Building a binder against a winged-helix regulator, one substitution at a time

The surface at issue is a greasy groove with a charged rim. It belongs to a winged helix-turn-helix transcriptional regulator from Paenibacillus, or perhaps to one domain of it; proteins of this family bind DNA and control transcription. The binder was a small helical protein of 82 residues. It covered the target's first helix, a strand, and one long helix whose leucines and methionine gave way to basic residues further along. No binding was measured: structures and outcomes alike were computed, with each change judged by how a structure prediction model scored the interface.

Target sequence: MLTQTVRKLERDGVVQRHITPTVPLSVEYSLTILGETLLQPMKELRQWGRENYTQVVEARVKYDSAYIPGSH
Starting binder sequence: SNKKKIIKEIISLMKDILSKIGDGKEAIKALDQLEEAVENGTISEEIIDKAEEALEKEAKKSKQGKLAKLLFYQIVIKLLQN

Structure prediction before any mutation:
């Protein structure tokens, strides 16, 4: 099934769809060469998240505590 | 809610991709656990790490596994936007 996410990735040249003319038709998705170049940067972003999640949550809590709608 | 819907949609696509691979069952099980955690708001680093580890194995074996790994990272990025 094609989702909006995969459609956008296909539009950007990150993912390609391949239809093999079998009976029934075989539909296959894969990363393009461009798409494969995204795996390492995304892994690095995941690693950043792992290392900094607690600090992000603390900052979010501090921000939310300083903003009190209707407190006056 | 829209973020949860999008994440669950991506997980469903990943499971469909992985179901066509003969040894994708471990990754599908990890994604089931992740999907439940997303729905219940009980996401943990352990659940994310288990899914990542299973998908790393699949990515080494096939191009479908590599696509599933990219989709997994889309989920992780959306979770950071909490």
């Amino acid at each position: 099934m094609l989702t909006q996410t995969v459609r956008k990735l296909e539009r950007d040249g990150v993912v390609q769809r391949h239809i093999t003319p079998t009976v029934p038709l075989s539909v296959e998705y894969s990363l393009t060469i461009l798409g494969e170049t995204l795996l390492q940067p995304m892994k690095e972003l995941r690693q950043w998240g792992r290392e900094n999640y607690t600090q992000v949550v603390e900052a979010r809590v501090k921000y939310d505590s300083a903003y009190i709608p209707g407190s006056h | 809610s829209n973020k949860k819907k999008i994440i669950k949609e991506i997980i469903s696509l990943m499971k469909d991709i992985l179901s066509k691979i003969g040894d994708g069952k471990e990754a599908i099980k990890a994604l089931d656990q992740l999907e439940e955690a997303v729905e219940n708001g009980t996401i943990s680093e352990e659940i994310i790490d288990k899914a990542e580890e299973a998908l790393e194995k699949e990515a080494k074996k096939s191009k479908q596994g590599k696509l599933a790994k990219l989709l997994f990272y889309q989920i992780v990025i959306k979770l950071l936007q909490n």

In the starting model, the binder's fourth helix did most of the greasy work. Its Leu70 sat against the target's Leu31, Leu39 and Met42, with Leu67 on Tyr29 and Ile77 on Leu45. The binder's first helix placed Ile10 on Thr5 and Leu13 on Val6. Its third helix supplied acids, Glu45, Asp49 and Glu52, which formed salt bridges with the target's Arg46, the last two also reaching Arg50. This was the first template. Each round made one substitution in the current template, and a substitution was carried forward only if it ranked higher.

The first round made the substitution Leu67→Phe in the binder's fourth helix, where the leucine packed against the target's Tyr29. The change was predicted to weaken binding, and the template stayed as it was. The model no longer settled on a trustworthy arrangement of the two proteins, so there were no new contacts to read. The likely reason is size: a phenylalanine ring may be too bulky for the space beside Tyr29.

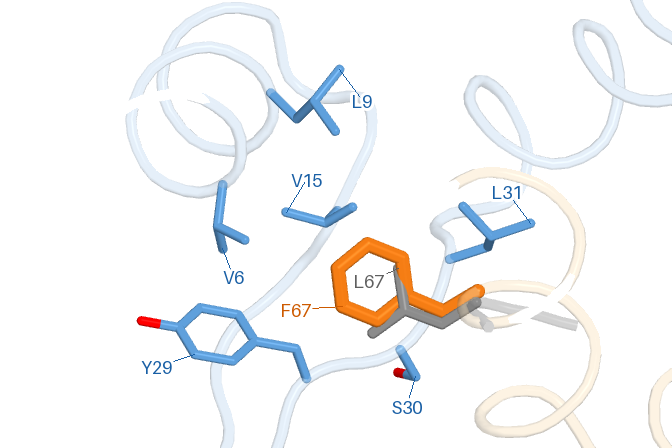
Leu67→Phe on the binder, with the old side chain in gray, the new one in orange, and the target's Val6, Leu9, Val15, Tyr29, Ser30 and Leu31 in blue. Here and below, any dashes link polar atoms that lie close in one sampled model; some don't hold up in repeat predictions, and the text doesn't count them.

Next came Ile10→Leu in the binder's first helix. The isoleucine rested on the target's Thr5. Predicted affinity was essentially unchanged, and the template was kept. Leu10 still packed on Thr5, while the binder's Lys66 picked up a contact with the target's Leu39. The two side chains are isomers, equal in size and greasiness, which probably explains the tie.

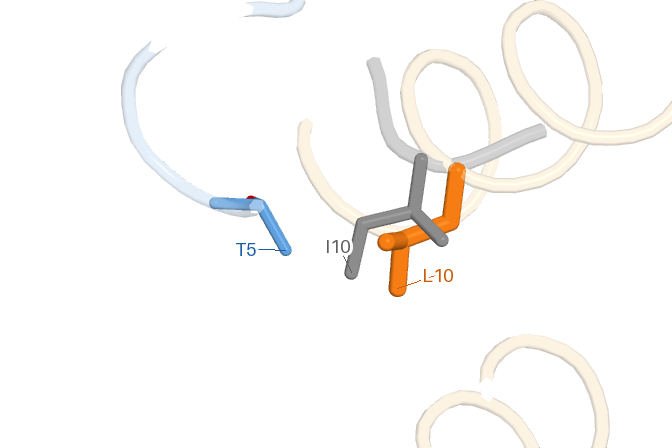
Ile10→Leu on the binder, beside the target's Thr5.

The third round turned to Tyr73→Phe, in the binder's fourth helix. The tyrosine lay across the target's Met42, Lys43 and Arg46, where the greasy stretch meets the basic one. The variant ranked lower than the template and was dropped. Again the model offered no dependable pose. Since this substitution removes only a hydroxyl group, that polar group probably matters near Lys43 and Arg46, though the listed contacts show no hydrogen bond to prove it.

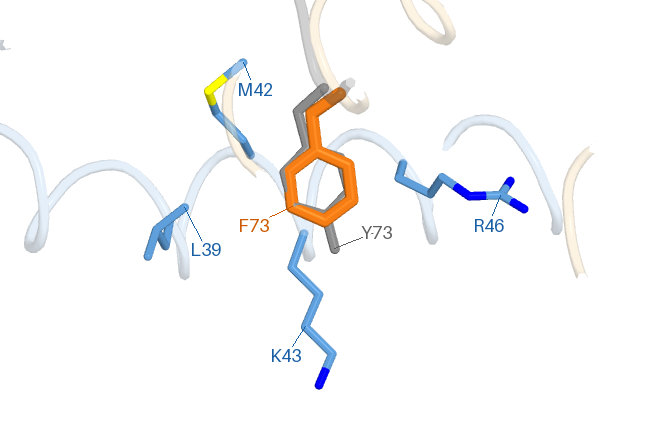
Tyr73→Phe on the binder, with the target's Leu39, Met42, Lys43 and Arg46.

One position along the same helix, Gln74→Met was tried. The glutamine packed on the target's Met42. By the score, the variant was neither superior nor inferior, so the template did not change. Met74 made only light contact with Thr5, Leu9 and Met42, and the binder's Lys66 came to rest on Leu39. Methionine is greasier than glutamine but about as long, and here the exchange seems to have bought nothing.

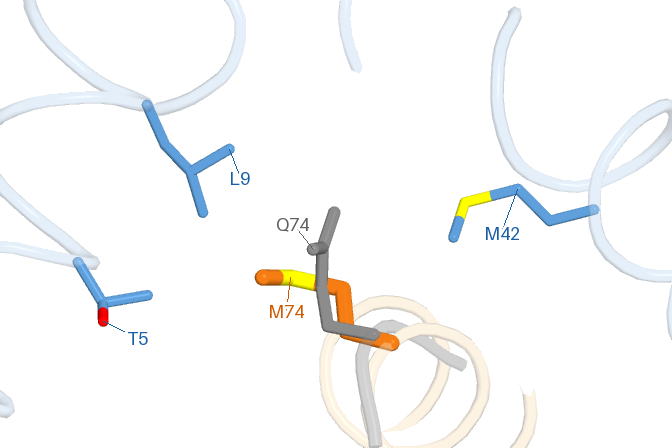
Gln74→Met on the binder, near the target's Thr5, Leu9 and Met42.

The fifth round tested Lys69→Arg, also in the fourth helix. The lysine's side chain lay against the target's Leu39. The substitution was predicted to destabilize the complex, and the lysine was retained. The model could not place the partners with confidence, so no contacts explain the result. One inference is that arginine, which keeps the positive charge and adds a bulkier head group, suits a leucine neighbor poorly.

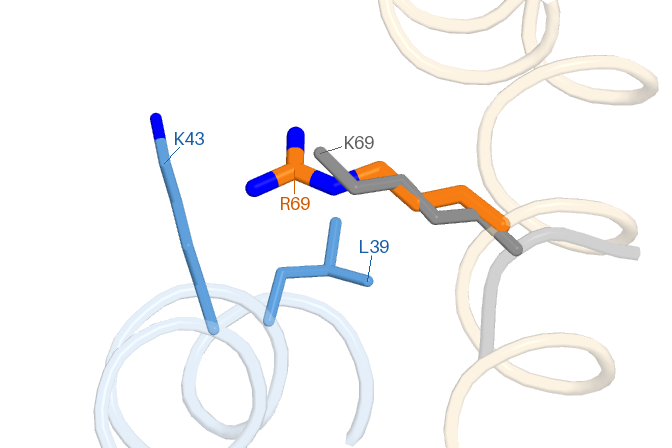
Lys69→Arg on the binder, with the target's Leu39 and Lys43.

The work then moved to the start of the first helix, with Ile6→Glu. The isoleucine had no steady contact with the target. This variant ranked higher than the template, and Glu6 was carried forward. The new side chain only grazed the target's Gln4. Elsewhere, the binder's Lys66 gained Leu39 and its Leu80 gained Tyr53, while Val76 let go of Arg46. An exposed edge beside a polar glutamine probably suits an acid better than a greasy side chain, but such slight contact cannot fully account for the gain.

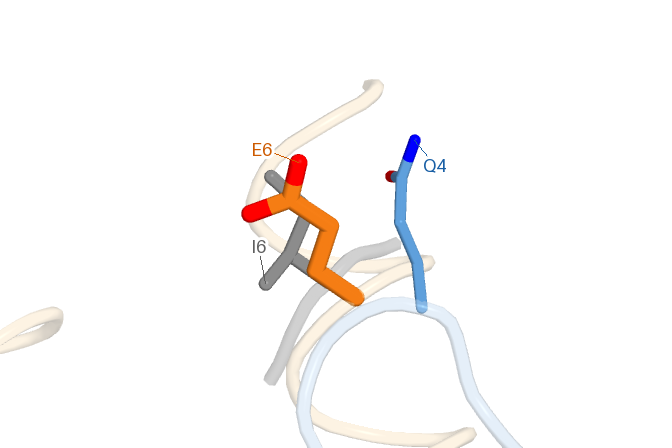
Ile6→Glu on the binder, close to the target's Gln4.

With Glu6 in the template, Lys63→Ile was introduced at the beginning of the fourth helix. The lysine touched the target's Ser30 only lightly. The substitution was predicted to weaken binding by a large margin, and it was rejected. No reliable pose came back. Trading a charged side chain for a greasy one next to a polar serine is a plausible cause, yet so large a drop from so light a contact remains mostly unexplained.

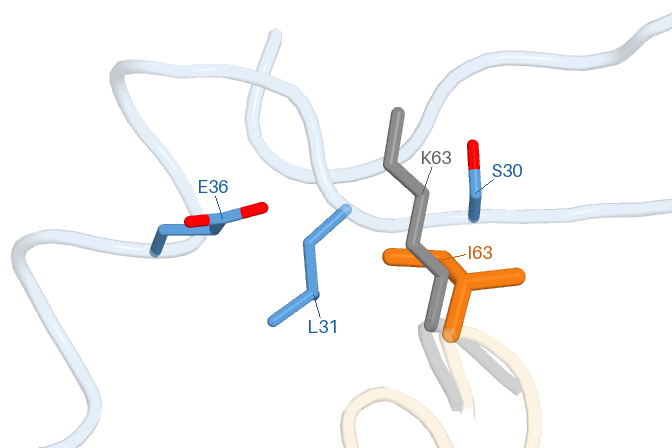
Lys63→Ile on the binder, with the variant laid onto the earlier design's pose, near the target's Ser30, Leu31 and Glu36.

The following round examined Ser62→Gly, in the loop just before that helix. The serine made no steady contact with the target. Predicted affinity stayed level, and the template was unaltered. The glycine touched nothing on the target either. Glycine can loosen a backbone, but any such effect here was apparently too small to register.

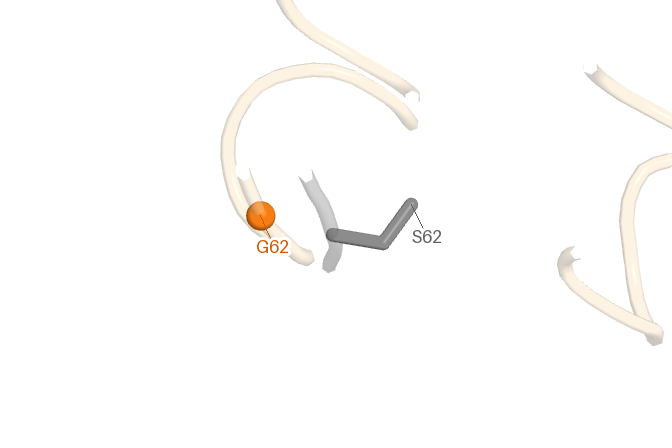
Ser62→Gly in the binder's loop, with no target residue close enough to be drawn.

Back in the first helix, Leu13→Phe was substituted where the leucine packed on the target's Thr3 and Val6. Binding was predicted to be stronger, so Phe13 joined Glu6 in the template. The ring packed on Leu2, Val6 and Tyr29, giving up Thr3. The binder's Lys63 also settled on Ser30, and its Leu70 added Leu38. A larger, aromatic side chain probably covers more of this greasy patch than leucine could.

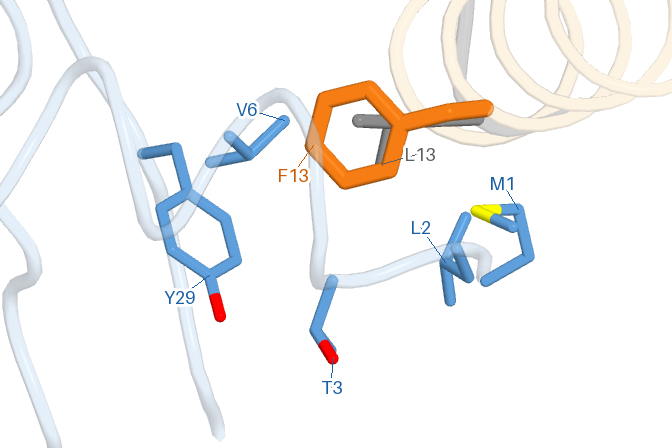
Leu13→Phe on the binder, with the target's Met1, Leu2, Thr3, Val6 and Tyr29.

The tenth round put an acid in the middle of the fourth helix: Leu70→Glu. In the current template, that leucine packed on the target's Leu31, Leu38, Leu39 and Met42. The variant was inferior by the score, and Leu70 remained. Glu70 kept Leu31 and Leu38 but lost the other two. The binder's Lys66 formed a salt bridge with Glu36, and Gln74 exchanged Met42 for Leu9, while Lys63 came away from Ser30. A negative charge is costly to bury among greasy side chains, and the new salt bridge evidently did not make up for it.

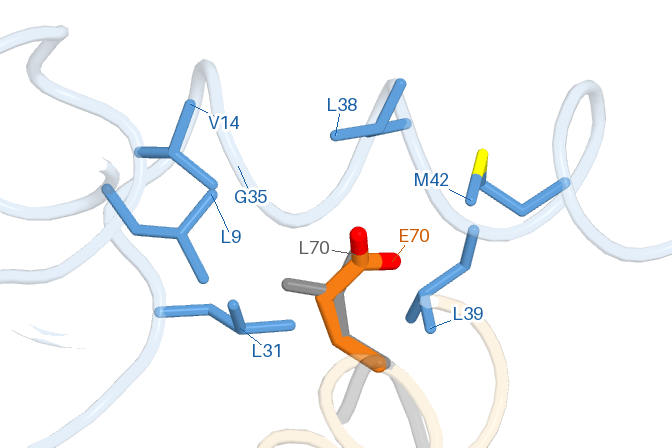
Leu70→Glu on the binder, with the target's Leu9, Val14, Leu31, Gly35, Leu38, Leu39 and Met42.

Position 69 then came up again, this time as Lys69→Leu. As before, the lysine packed on the target's Leu39. The change was predicted to stabilize the complex, and Leu69 was added to Glu6 and Phe13 in the template. Leu69 kept the contact with Leu39, the binder's Gln74 gained Leu9, and Lys63 lost Ser30. Leucine against leucine is a natural greasy match, and it avoids holding a charge beside a nonpolar neighbor.

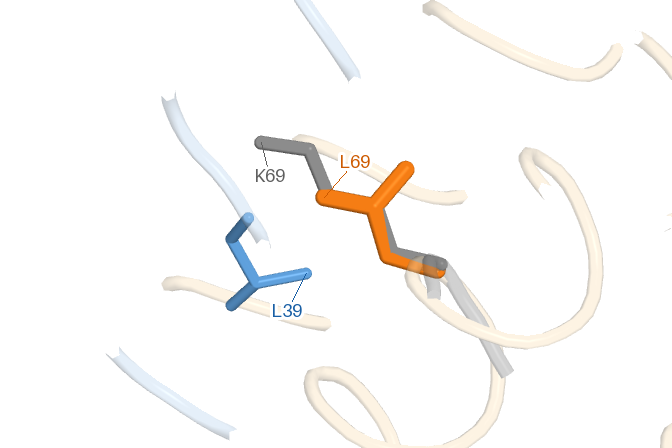
Lys69→Leu on the binder, beside the target's Leu39.

On this new template, Ile10→Leu was repeated. The isoleucine still rested on the target's Thr5. The result was a tie once more, and the isoleucine stayed. Leu10 packed on Thr3 as well as Thr5, and the binder's Leu67 reached Ser30, but Gln74 lost Leu9. With greasiness and size unchanged, these small gains and losses seem to have cancelled.

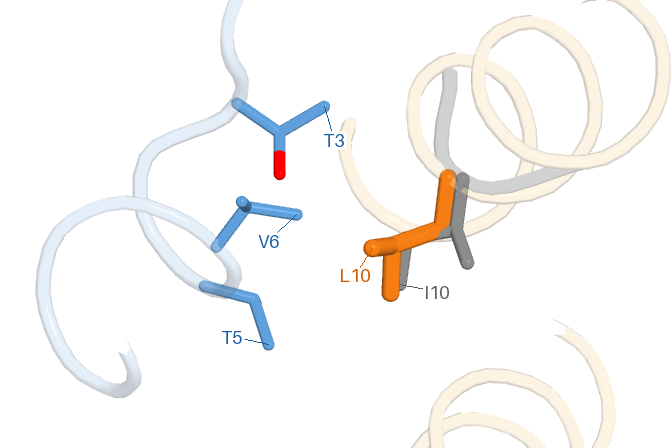
Ile10→Leu on the updated binder template, with the target's Thr3, Thr5 and Val6.

Glu45→Phe brought an aromatic residue to the acidic third helix. The glutamate formed a salt bridge with the target's Arg46. Predicted affinity neither rose nor fell appreciably, and Glu45 was kept. Phe45 packed on Arg50 and Tyr53 instead. Around it, the binder's Glu52 gave up its salt bridge with Arg50 but packed on Arg46; Val76 gained Arg46, Ile48 lost it, and Gln74 lost Leu9. Aromatic packing appears to have stood in for the lost charge pair.

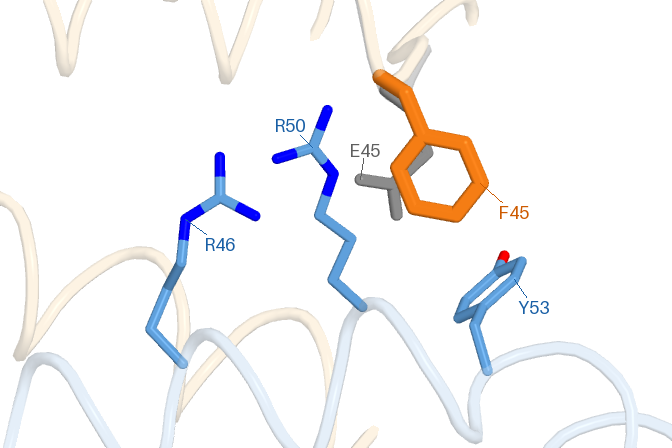
Glu45→Phe on the binder, near the target's Arg46, Arg50 and Tyr53.

Position 10 had a further turn with Ile10→Met, again starting from an isoleucine packed on the target's Thr5. The variant ranked level with the template, which was left alone. Met10 held the same contact; the binder's Lys63 regained Ser30, and Gln74 lost Leu9. Near Thr5, the choice among similar greasy side chains seems to matter little.

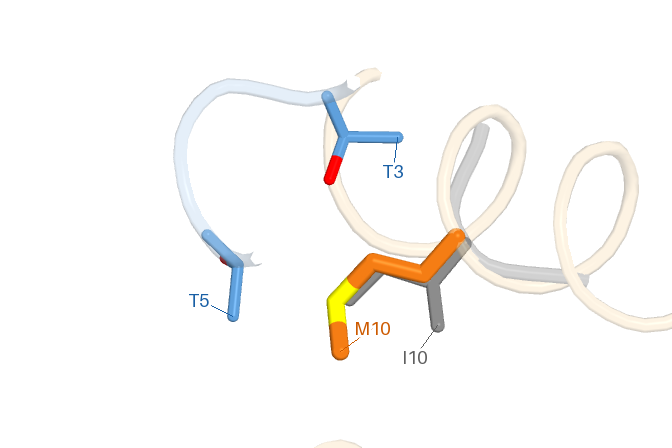
Ile10→Met on the binder, with the target's Thr3 and Thr5.

Near the end of the fourth helix, Leu80→Met was tried. The leucine packed on the target's Trp48 and Tyr53, and its backbone formed a hydrogen bond with Arg60. The complex was predicted to be about as stable as before, and Leu80 stayed in place. Met80 kept Trp48 and the backbone hydrogen bond but lost Tyr53. Both side chains are greasy, which may be all that Trp48 requires.

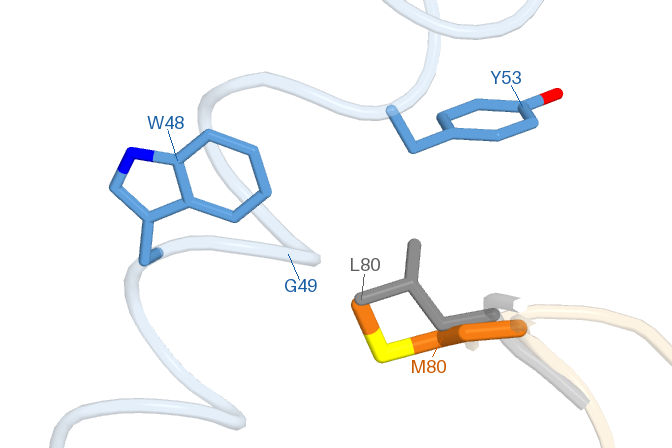
Leu80→Met on the binder, with the target's Trp48, Gly49 and Tyr53.

The sixteenth round, Gln64→Lys, added a positive charge early in the fourth helix, where the glutamine had no steady target contact. By the score there was nothing to separate variant from template, so Gln64 was kept. Lys64 did form a salt bridge with the target's Glu28. Salt bridges at exposed edges often repay little, because both charges must give up some water, and that may be the case here.

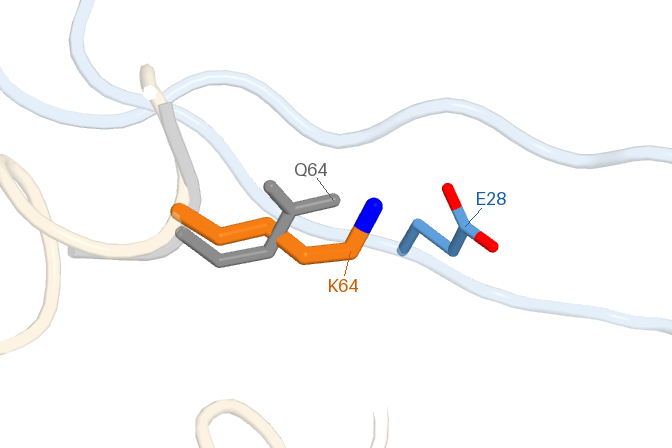
Gln64→Lys on the binder, close to the target's Glu28.

Lys29→Arg followed, in the second helix, which lies away from the interface. The lysine had no steady contact with the target. Predicted binding was much the same, and the template did not move. Arg29 touched nothing on the target, though the binder's Gln74 lost Leu9. Swapping one positive side chain for another at a distance would be expected to do little.

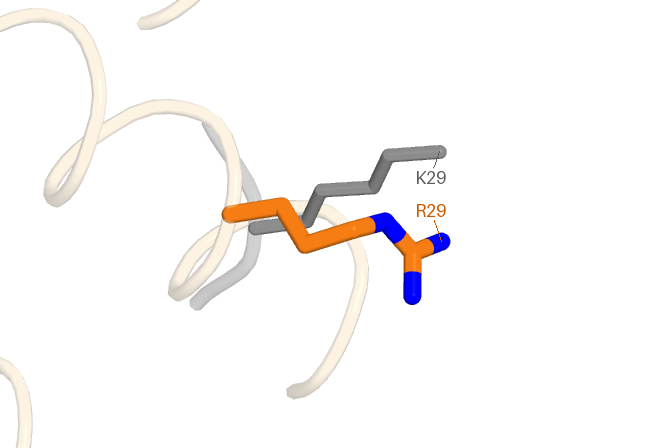
Lys29→Arg on the binder, with no target residue close enough to be drawn.

Next, Leu70→Met revisited the middle of the fourth helix, where the leucine packed on the target's Leu31, Leu38, Leu39 and Met42. The variant ranked neither higher nor lower, and Leu70 was retained. Met70 kept all four contacts, and the binder's Tyr73 gained Leu39. Unlike glutamate at this position, methionine is uncharged and greasy, which is probably why it was tolerated.

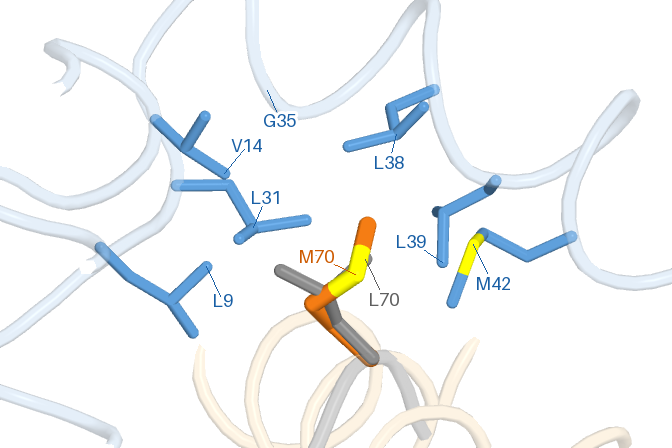
Leu70→Met on the binder, with the target's Leu9, Val14, Leu31, Gly35, Leu38, Leu39 and Met42.

Then came Tyr73→Asp, replacing the tyrosine that lay on the target's Met42, Lys43 and Arg46. Predicted affinity decreased sharply, and Tyr73 stayed. Asp73 touched Met42 and formed a salt bridge with Arg46, but Lys43 was lost. The binder's Glu45 and Asp49 lost their salt bridges with Arg46 and Ile48 its packing there, while Glu52, Glu56 and Phe72 moved in on the same arginine. A small acid cannot replace the cover of an aromatic ring, and it probably also upset an acidic cluster that already served Arg46.

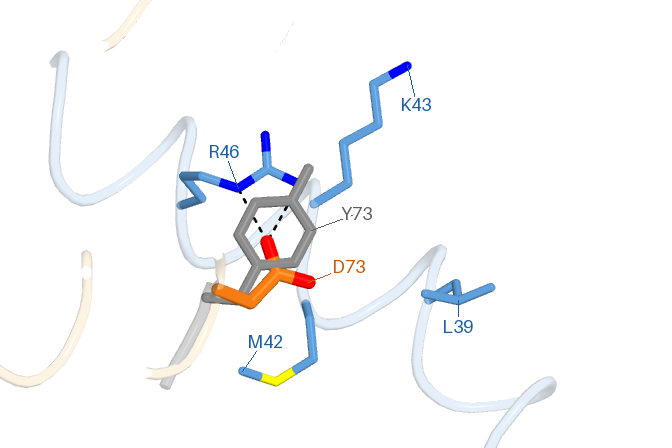
Tyr73→Asp on the binder, with the target's Leu39, Met42, Lys43 and Arg46.

The best design overall was therefore the template carrying Ile6→Glu, Leu13→Phe and Lys69→Leu. It ranked far higher than the starting design, and its interface was predicted with confidence. In that model, Glu6 formed a hydrogen bond with the target's Thr5, more than the grazing contact seen when it first appeared.

Best binder sequence: SNKKKEIKEIISFMKDILSKIGDGKEAIKALDQLEEAVENGTISEEIIDKAEEALEKEAKKSKQGKLALLLFYQIVIKLLQN

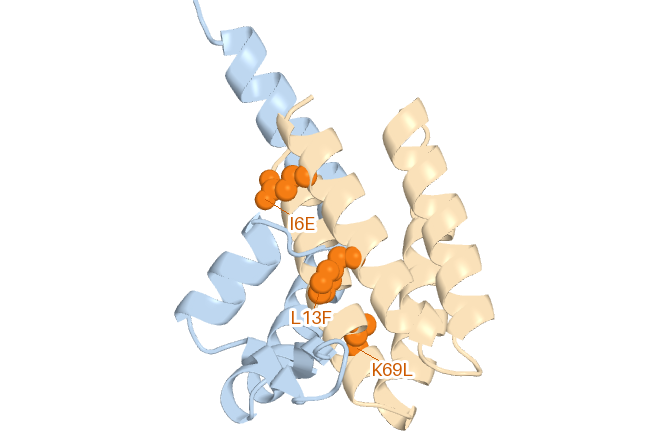
The whole complex of the best design, with the target in pale blue, the binder in pale orange, and the side chains that differ from the start as orange spheres.

What, then, does this target want from a binder? The predictions favor a greasy ridge along the fourth helix. Position 70, facing Leu31, Leu38, Leu39 and Met42, needs an uncharged, greasy side chain: leucine and methionine ranked alike, and glutamate ranked lower. Position 69, against Leu39, favors leucine over lysine, and arginine did worse than lysine in the starting design. Position 67, by Tyr29, favors leucine over the bulkier phenylalanine, whereas position 13, near Val6 and Tyr29, favors phenylalanine over leucine. More bulk helps only where there is room.

At the basic end, position 73 favors a full tyrosine. Losing the hydroxyl cost predicted affinity, and replacing the whole side chain with an acid cost far more. Acids on the third helix suit Arg46 and Arg50, although position 45 accepted phenylalanine equally well. At the edges, position 6 favors glutamate over isoleucine, and position 63 should keep its lysine rather than take isoleucine, for reasons the contacts only partly show. Positions 10, 74 and 80 tolerated the similar-sized swaps tried there. The things to avoid are a charge placed among the target's leucines, extra bulk beside Tyr29, and trust in a new salt bridge simply because it appears in the model.